# Fitting a nanobody to an acidic and aromatic surface

A surface that mixes carboxylates with exposed hydrophobic groups poses a double problem: a binder must cover the nonpolar patches while leaving the charges with water or suitable partners. The target here, a DUF1798 domain-containing protein from Aeribacillus, presented such a surface across its helices and loops. All structures and binding effects described here were computed, and none was measured experimentally.

Target sequence: MDEEQVRKITEQLLQVIQKSAQRFERTKKEGLEYDFFAEIKPSVDKILPILDEWEIVAKKWINKYHPRYLHSQQIDTAKEHIENIVIQSFFQDTSKVRFKNIKESAEYTLRSMIREMEKK

Starting nanobody: QLQLVESGGGLVQPGGSLRLSCAASGFTFSKDSMAWVRQPHGKGLEYIAQITGNLGKQYYSDSVKGRFTISRDNAKNTLYLQMNSLKPEDTAMYYCAKSPPSYRNPNAYKGQGTQVTVSS

Predicted complex (target, then binder):
């Protein structure tokens, strides 16, 4: 039951990253500047509690099963990166290289979580 | 090194006005989106005004719309907040920020802030 919850939230976060990447491409291509209060803040407010829940349940799973290739520090890093991915996707001046790097790092950690849970 | 120094706070009566300044250094000020955020004592952070980088559009929270005006002087690397019709509810520590960060990331607030107190 705890594993199903962790897997479900982890997959939800992968979808959040994908949606943010699509937004970033449009932001860059069209030169969009968003209303912080109508667009940016609601998106951030929606994701923060999901990230908080994910951190708790993912770390509990890691502490219980001690997976060989996934550590609690990676959860901390991915949480920070996903928050930044959502926020920075709204800004034209965000570096494409930096955005790609934090996106790939966060995705690697999320997919590693799924892979480790499948091995048990 | 990026520095943001807020000034212009003080004690003012309800209905009064104040003008806050934020001196910026260590980055290319003219291209960055800038914001004002405030924190009432013992409460969370509230974003109140944004000015976008390229288009210079101004956005406000509902709590300050019509009373506060954000502006920038790129020649002086200075961000401003003109606060009119001040209310006791506006009492808070005020910070400027470069590109709105996550609500949880303390690095988004780059100065000591400036205290505004609205009291009879």
């Amino acid at each position: 039951m705890d594993e199903e919850q962790v897997r479900k939230i982890t997959e939800q976060l992968l979808q959040v990253i994908q949606k943010s990447a699509q937004r970033f491409e449009r932001t860059k291509k069209e030169g969009l500047e968003y209303d912080f209060f109508a667009e940016i803040k609601p998106s951030v407010d929606k994701i923060l509690p999901i990230l908080d829940e994910w951190e708790i349940v993912a770390k509990k799973w890691i502490n219980k099963y001690h997976p060989r290739y996934l550590h609690s520090q990676q959860i901390d890093t991915a949480k920070e990166h996903i928050e930044n991915i959502v926020i920075q996707s709204f800004f034209q001046d965000t570096s494409k290289v930096r955005f790609k790097n934090i996106k790939e790092s966060a995705e690697y950690t999320l997919r590693s979580m799924i892979r480790e849970m499948e091995k048990k | 090194q990026l520095q943001l120094v807020e000034s212009g706070g003080g004690l003012v009566q309800p209905g009064g006005s104040l003008r806050l300044s934020c001196a910026a250094s260590g980055f290319t000020f003219s291209k960055d989106s800038m914001a004002w955020v405030r924190q009432p004592h013992g409460k969370g952070l509230e974003y109140i005004a944004q000015i976008t980088g390229n288009l210079g559009k101004q956005y406000y929270s509902d709590s300050v719309k019509g009373r506060f005006t954000i502006s920038r002087d790129n020649a002086k690397n200075t961000l401003y907040l003109q606060m009119n019709s001040l209310k006791p509810e506006d009492t808070a520590m005020y910070y400027c920020a470069k590109s709105p960060p996550s609500y949880r990331n303390p690095n988004a607030y780059k100065g000591q802030g400036t205290q505004v107190t609205v009291s009879s």

Residues are numbered sequentially along each chain, without an antibody numbering scheme. Every mutation was made in the nanobody's parent sequence, meaning the best design up to that point.

## The rim at target E33, F91 and D93

The first mutation, L55->Y, replaced a leucine that lay against target E33 and hydrogen-bonded to it through the backbone. The prediction was essentially unchanged, and leucine stayed. Tyrosine made the same contacts, suggesting that its ring added little.

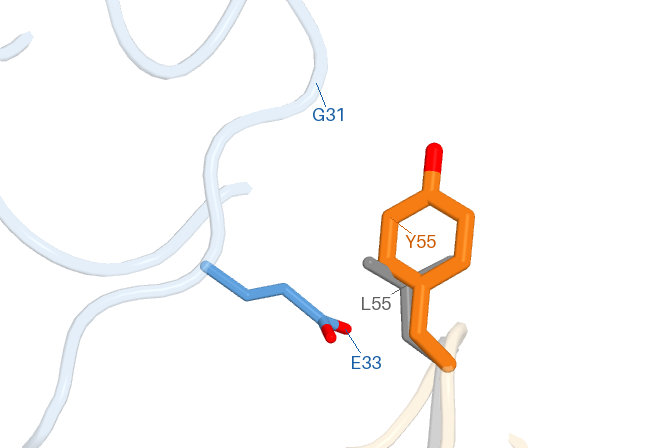
L55->Y beside target G31 and E33, with the old side chain in gray, the new one in orange and target residues in blue. In every panel, a dashed line is a polar contact in that particular model; the description keeps to bonds found in a majority of the models.

S33->Y/P100->Y changed two residues that both rested on target F91. This mutant came out behind in the prediction and could not be placed reliably on the target. Two added rings may have crowded the interface, although neither was tested alone.

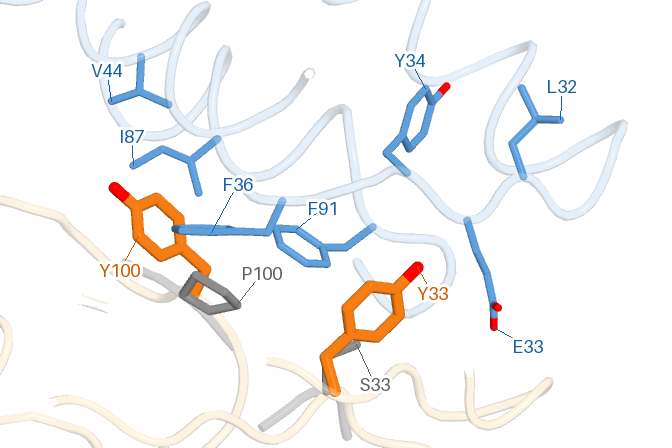
S33->Y/P100->Y near target Y34, F36, I87 and F91.

D32->S removed a carboxylate that sat close to target D93. The calculation favored it, and it entered the parent sequence. Serine hydrogen-bonded to that aspartate, so the benefit probably came from replacing a repelling charge with a small, compatible polar group.

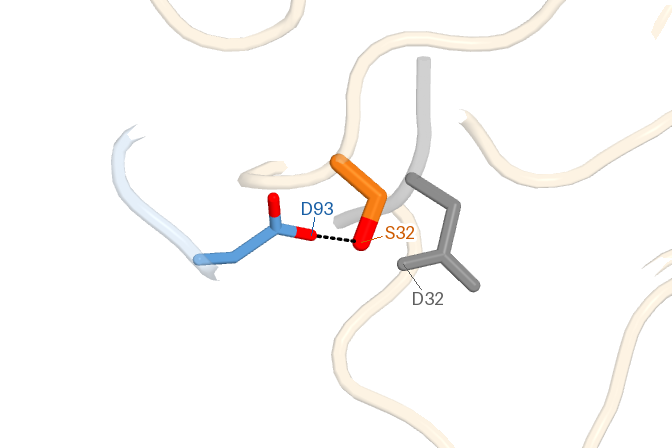
D32->S beside target D93.

## The long binding loop and the helical face

In S99->N/P100->L, both original residues touched target F91, and the proline also met target Q88. The computed result was level with the parent sequence, which was retained. N99 kept the aromatic contact and hydrogen-bonded to target D93, while L100 lay against target I87, apparently an even exchange.

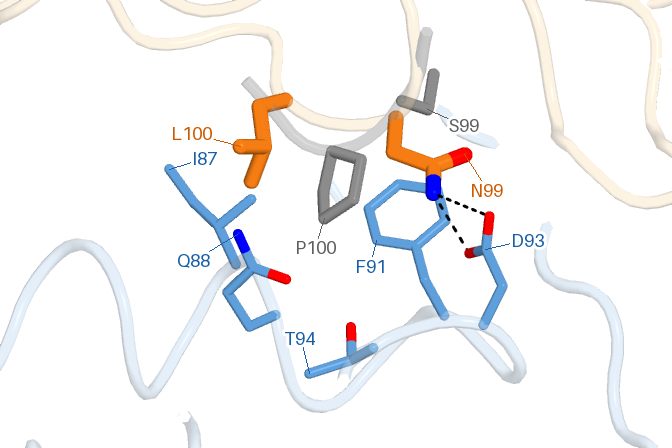
S99->N/P100->L among target I87, Q88, F91, D93 and T94.

K98->R/Y103->R altered a lysine salt-bridged to target D93 and a tyrosine that covered target F36, V44 and L48 and made a backbone hydrogen bond to target E83. The pair was computed to be unfavorable. R98 preserved its bridge and R103 formed one with target E83, but the tyrosine's hydrophobic contacts vanished, as did the bridge from binder R104 to target D52. The new ion pair seemingly could not repay those losses.

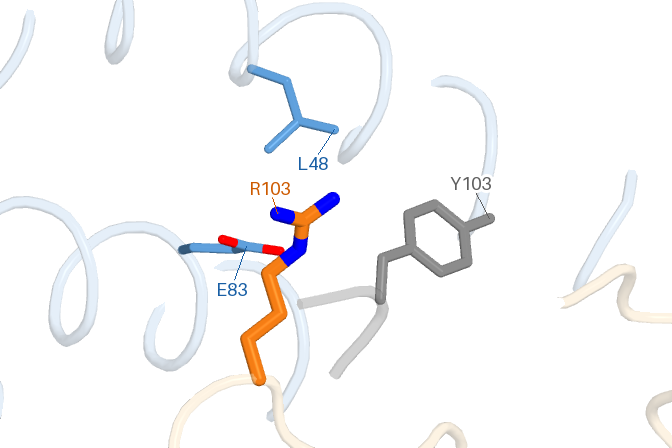
Y103->R near target L48 and E83, with the old binder superimposed on the new pose.

S99->K/S102->L replaced one serine touching target F91 and another that only grazed target E83 and N84. The calculation showed no clear preference, so both serines remained. K99 added a salt bridge to target D93 and hydrogen bonds to target Q88 and T94, while L102 met target N84. These richer contacts did not explain the flat result.

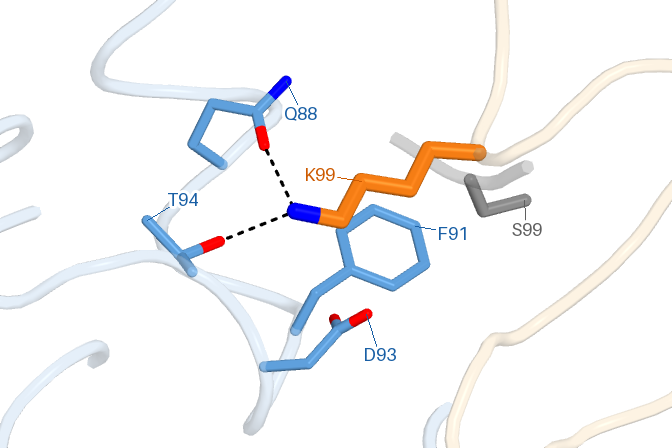
S99->K among target Q88, F91, D93 and T94.

## The E33 edge and the loop against the helices

L55->K/P100->G changed the leucine on target E33 and the proline on target Q88 and F91. The mutant came out ahead in the prediction and became the parent sequence. K55 kept the leucine's contacts, and G100 hardly touched the target, but binder S99 and Y103 gained hydrogen bonds to target D93 and D45, respectively. Glycine may have let the loop settle, or lysine may have suited the acidic surroundings.

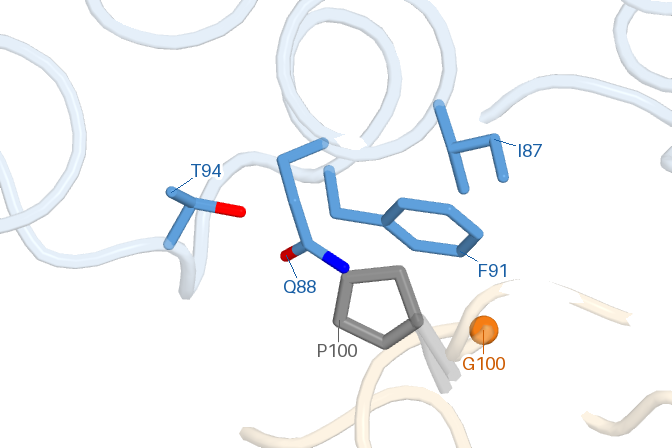
P100->G near target I87, Q88, F91 and T94.

Both residues replaced in T52->I/K55->R contacted target E33, the threonine through a side-chain hydrogen bond. The calculation strongly disfavored this mutant and gave no dependable binding geometry. Isoleucine lacks threonine's hydroxyl, a plausible cause, though arginine may have contributed.

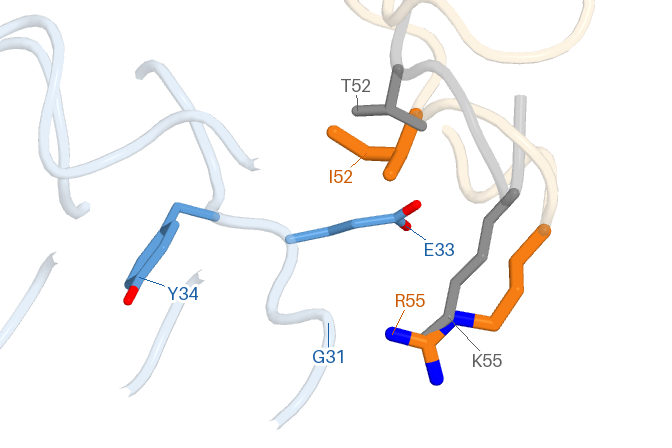
T52->I/K55->R beside target G31, E33 and Y34.

G53->P/R104->Q replaced a glycine whose backbone bonded to target E33 and an arginine that touched target L48 and paired with target D52, near the like charge of target K79. This combination fell behind in the prediction. Proline, which has no amide hydrogen, merely rested against target E33. Q104 moved to target E80 and E83, and three neighboring loop residues lost hydrogen bonds. Losses at either site could have been responsible.

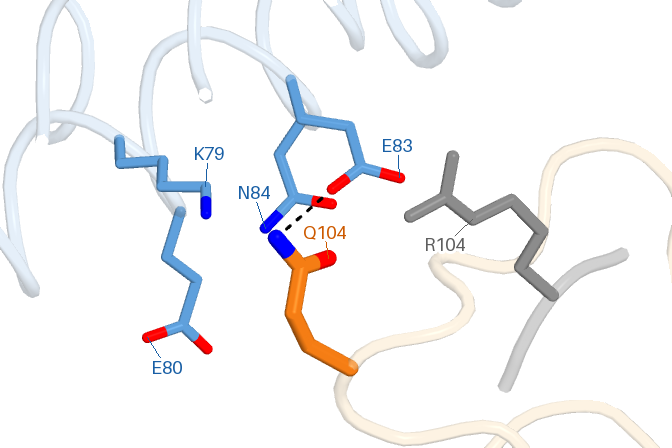
R104->Q near target K79, E80, E83 and N84, with the old binder superimposed on the new pose.

In Q50->F/Y103->K, the original glutamine hydrogen-bonded to the backbone of target Y34 and F36, while the tyrosine contacted target F36, K41 and V44 and bonded to target D45. The pair was computed to be highly unfavorable, and its placement was uncertain. Phenylalanine could not supply glutamine's hydrogen bonds, and lysine was probably a poor substitute for a broad ring.

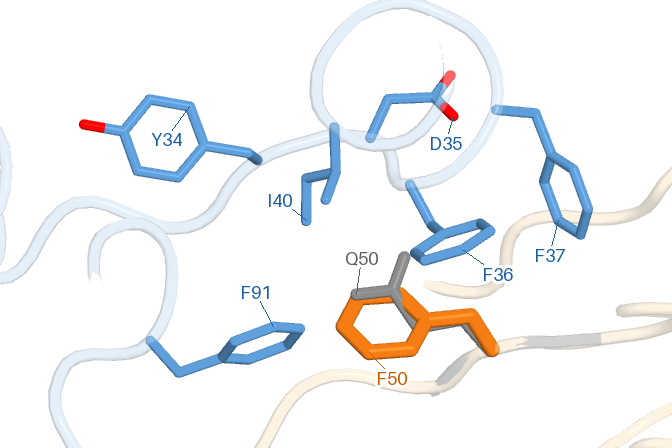
Q50->F near target Y34, F36 and F37, with the mutant superimposed on the earlier design's pose.

R104->W changed only the arginine lying on target L48 and bridging to target D52. It was disfavored by the calculation. Tryptophan found hydrophobic partners in target F36, I40, V44 and I87, but the salt bridge disappeared, and binder S32, S33 and K55 each lost a contact. Here, nonpolar bulk appeared to be worth less than arginine's charge and reach.

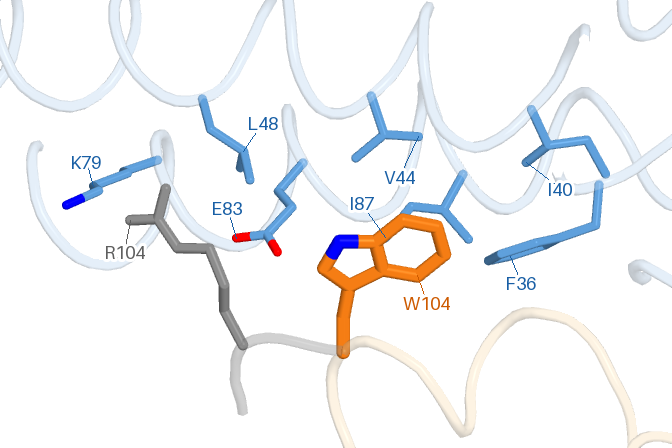
R104->W among target F36, I40, V44, L48 and I87.

## The turn facing target E33 and Q92

S32->H/N54->S exchanged the serine bonded to target D93 and an asparagine bonded to target Q92 and, through its backbone, target E33. The prediction placed this mutant behind the parent sequence. S54 gained another hydrogen bond to target E33, but H32 only leaned on target D93, which also lost its polar links to binder K98 and S99. The larger histidine may have disrupted that network.

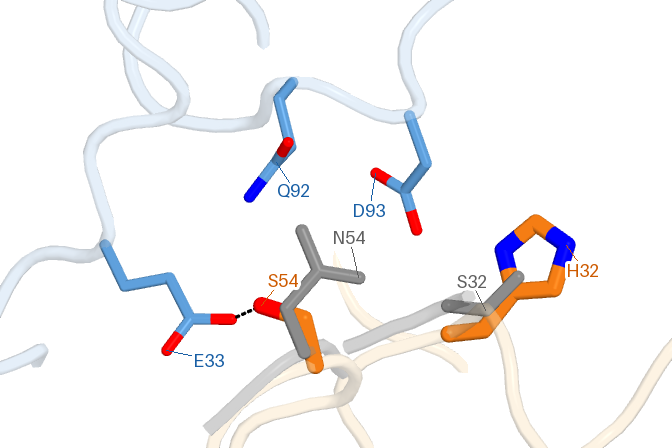
S32->H/N54->S beside target E33, Q92 and D93.

N54->G/P106->L replaced the same asparagine, along with a proline that had no persistent target contact. The mutant came out far ahead in the prediction, and both mutations were carried forward. G54 kept the backbone bond to target E33, while L106 still lacked a steady partner. Binder P101 gained a backbone hydrogen bond to target Q88, and binder Y103 added contacts with target E83 and I87, although binder S32 and Q50 lost their hydrogen bonds. The loops may have seated differently, but the contacts did not explain the size of the gain or identify the responsible mutation.

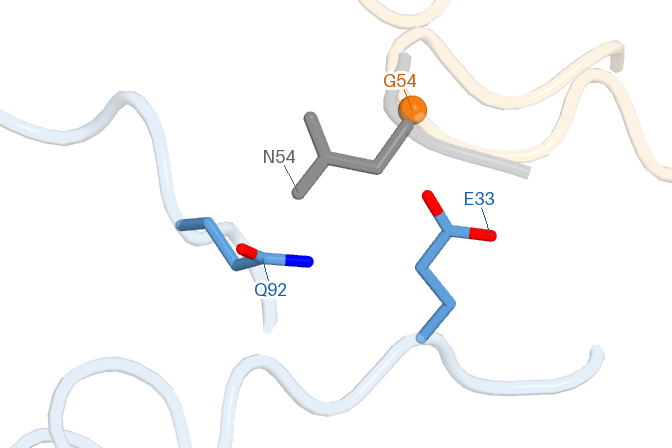
N54->G beside target E33 and Q92.

## The hydrophobic patch and its charged borders

K55->H/Y103->M changed the lysine on target E33 and the tyrosine that now spanned target K41, V44, L48, E83 and I87 while bonding to target D45. The calculation disfavored the pair by a wide margin. H55 added a hydrogen bond to target E33. M103 retained some packing but lost target D45, L48 and E83, suggesting that a flexible nonpolar chain could not replace a ring bearing a hydroxyl.

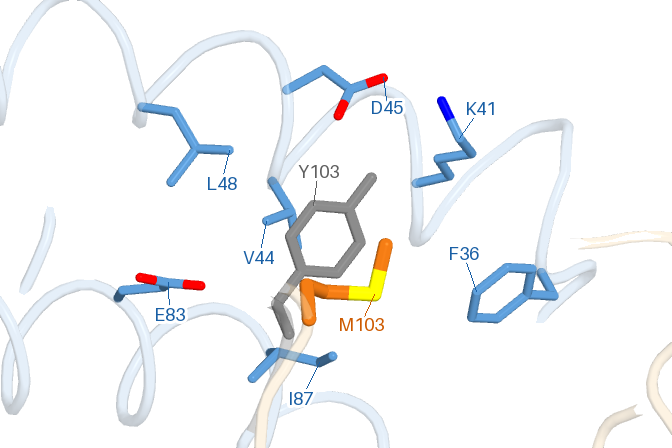
Y103->M among target F36, K41, V44, D45, L48, E83 and I87.

K55->G/G100->I replaced that same lysine and the glycine that brushed target I87, Q88 and F91. This mutant finished far behind in the prediction, without a trustworthy model of the complex. Branched isoleucine may have restricted the loop, or position 55 may have needed a side chain. Size alone was a doubtful explanation, since an earlier mutant had tolerated leucine at position 100.

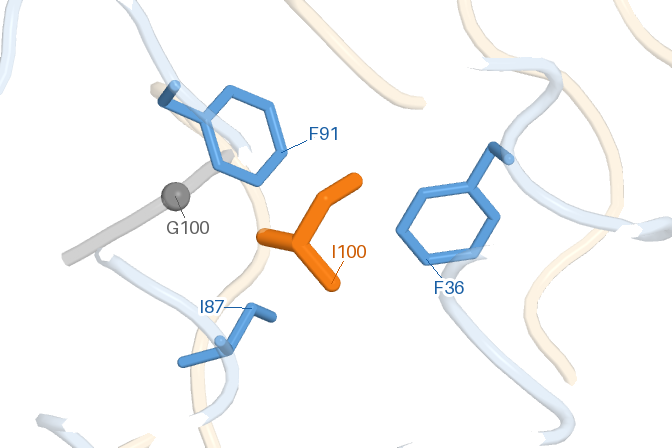
G100->I near target F36, I87 and F91, with the mutant superimposed on the earlier design's pose.

Q50->F/R104->K altered the glutamine resting on target F36 and the arginine now bridging both target D52 and E83. The result was computed to be very unfavorable, and no reliable arrangement emerged. Lysine kept the charge but may have been unable to span both acids. However, Q50->F had also appeared in another strongly disfavored mutant, so the loss could not be assigned to lysine.

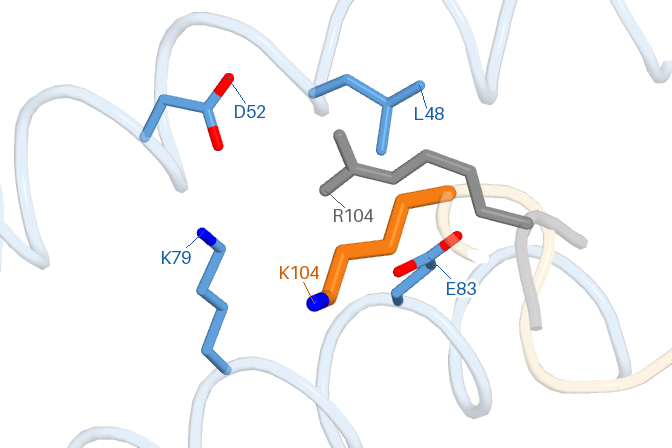
R104->K near target L48, D52, K79 and E83.

## What the surface asked of a binder

The best design carried D32->S/N54->G/L55->K/P100->G/P106->L and came out far ahead of the starting nanobody in the prediction.

Final sequence: QLQLVESGGGLVQPGGSLRLSCAASGFTFSKSSMAWVRQPHGKGLEYIAQITGGKGKQYYSDSVKGRFTISRDNAKNTLYLQMNSLKPEDTAMYYCAKSGPSYRNLNAYKGQGTQVTVSS

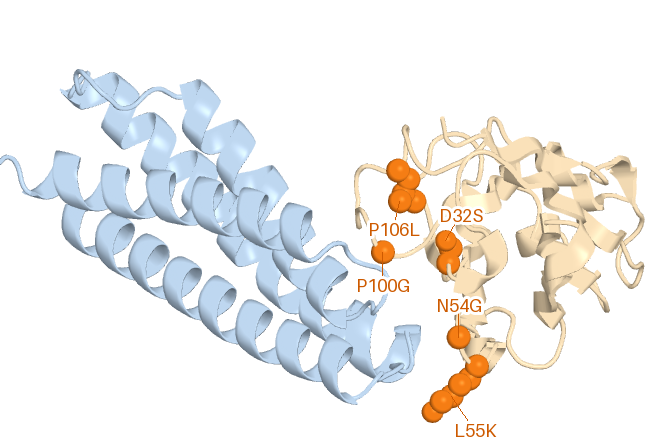
The final complex, with the target in pale blue, the binder in pale orange and side chains that differ from the start as orange spheres.

The predictions favored two binder anchors on the helices: Y103, covering nonpolar surface while bonding to target D45, and R104, pairing with target D52 and E83. Binder Y47, Q50, Y59 and S61 covered the region of target F36 and F37, while the small binder residues S33 and S99 met target F91. Target E33 was held by the hydroxyl of binder T52 and the backbone at binder positions 54 and 55.

The calculations also preferred neutral serine to aspartate at binder position 32, opposite target D93. Glycines at 54 and 100 were favored together with L106 and K55, respectively, so their separate contributions remained unknown. The clearest things to avoid were an acid at 32 and tryptophan at 104. Paired mutations further cautioned against replacing binder Y103, removing the hydroxyl at 52 or placing phenylalanine at 50.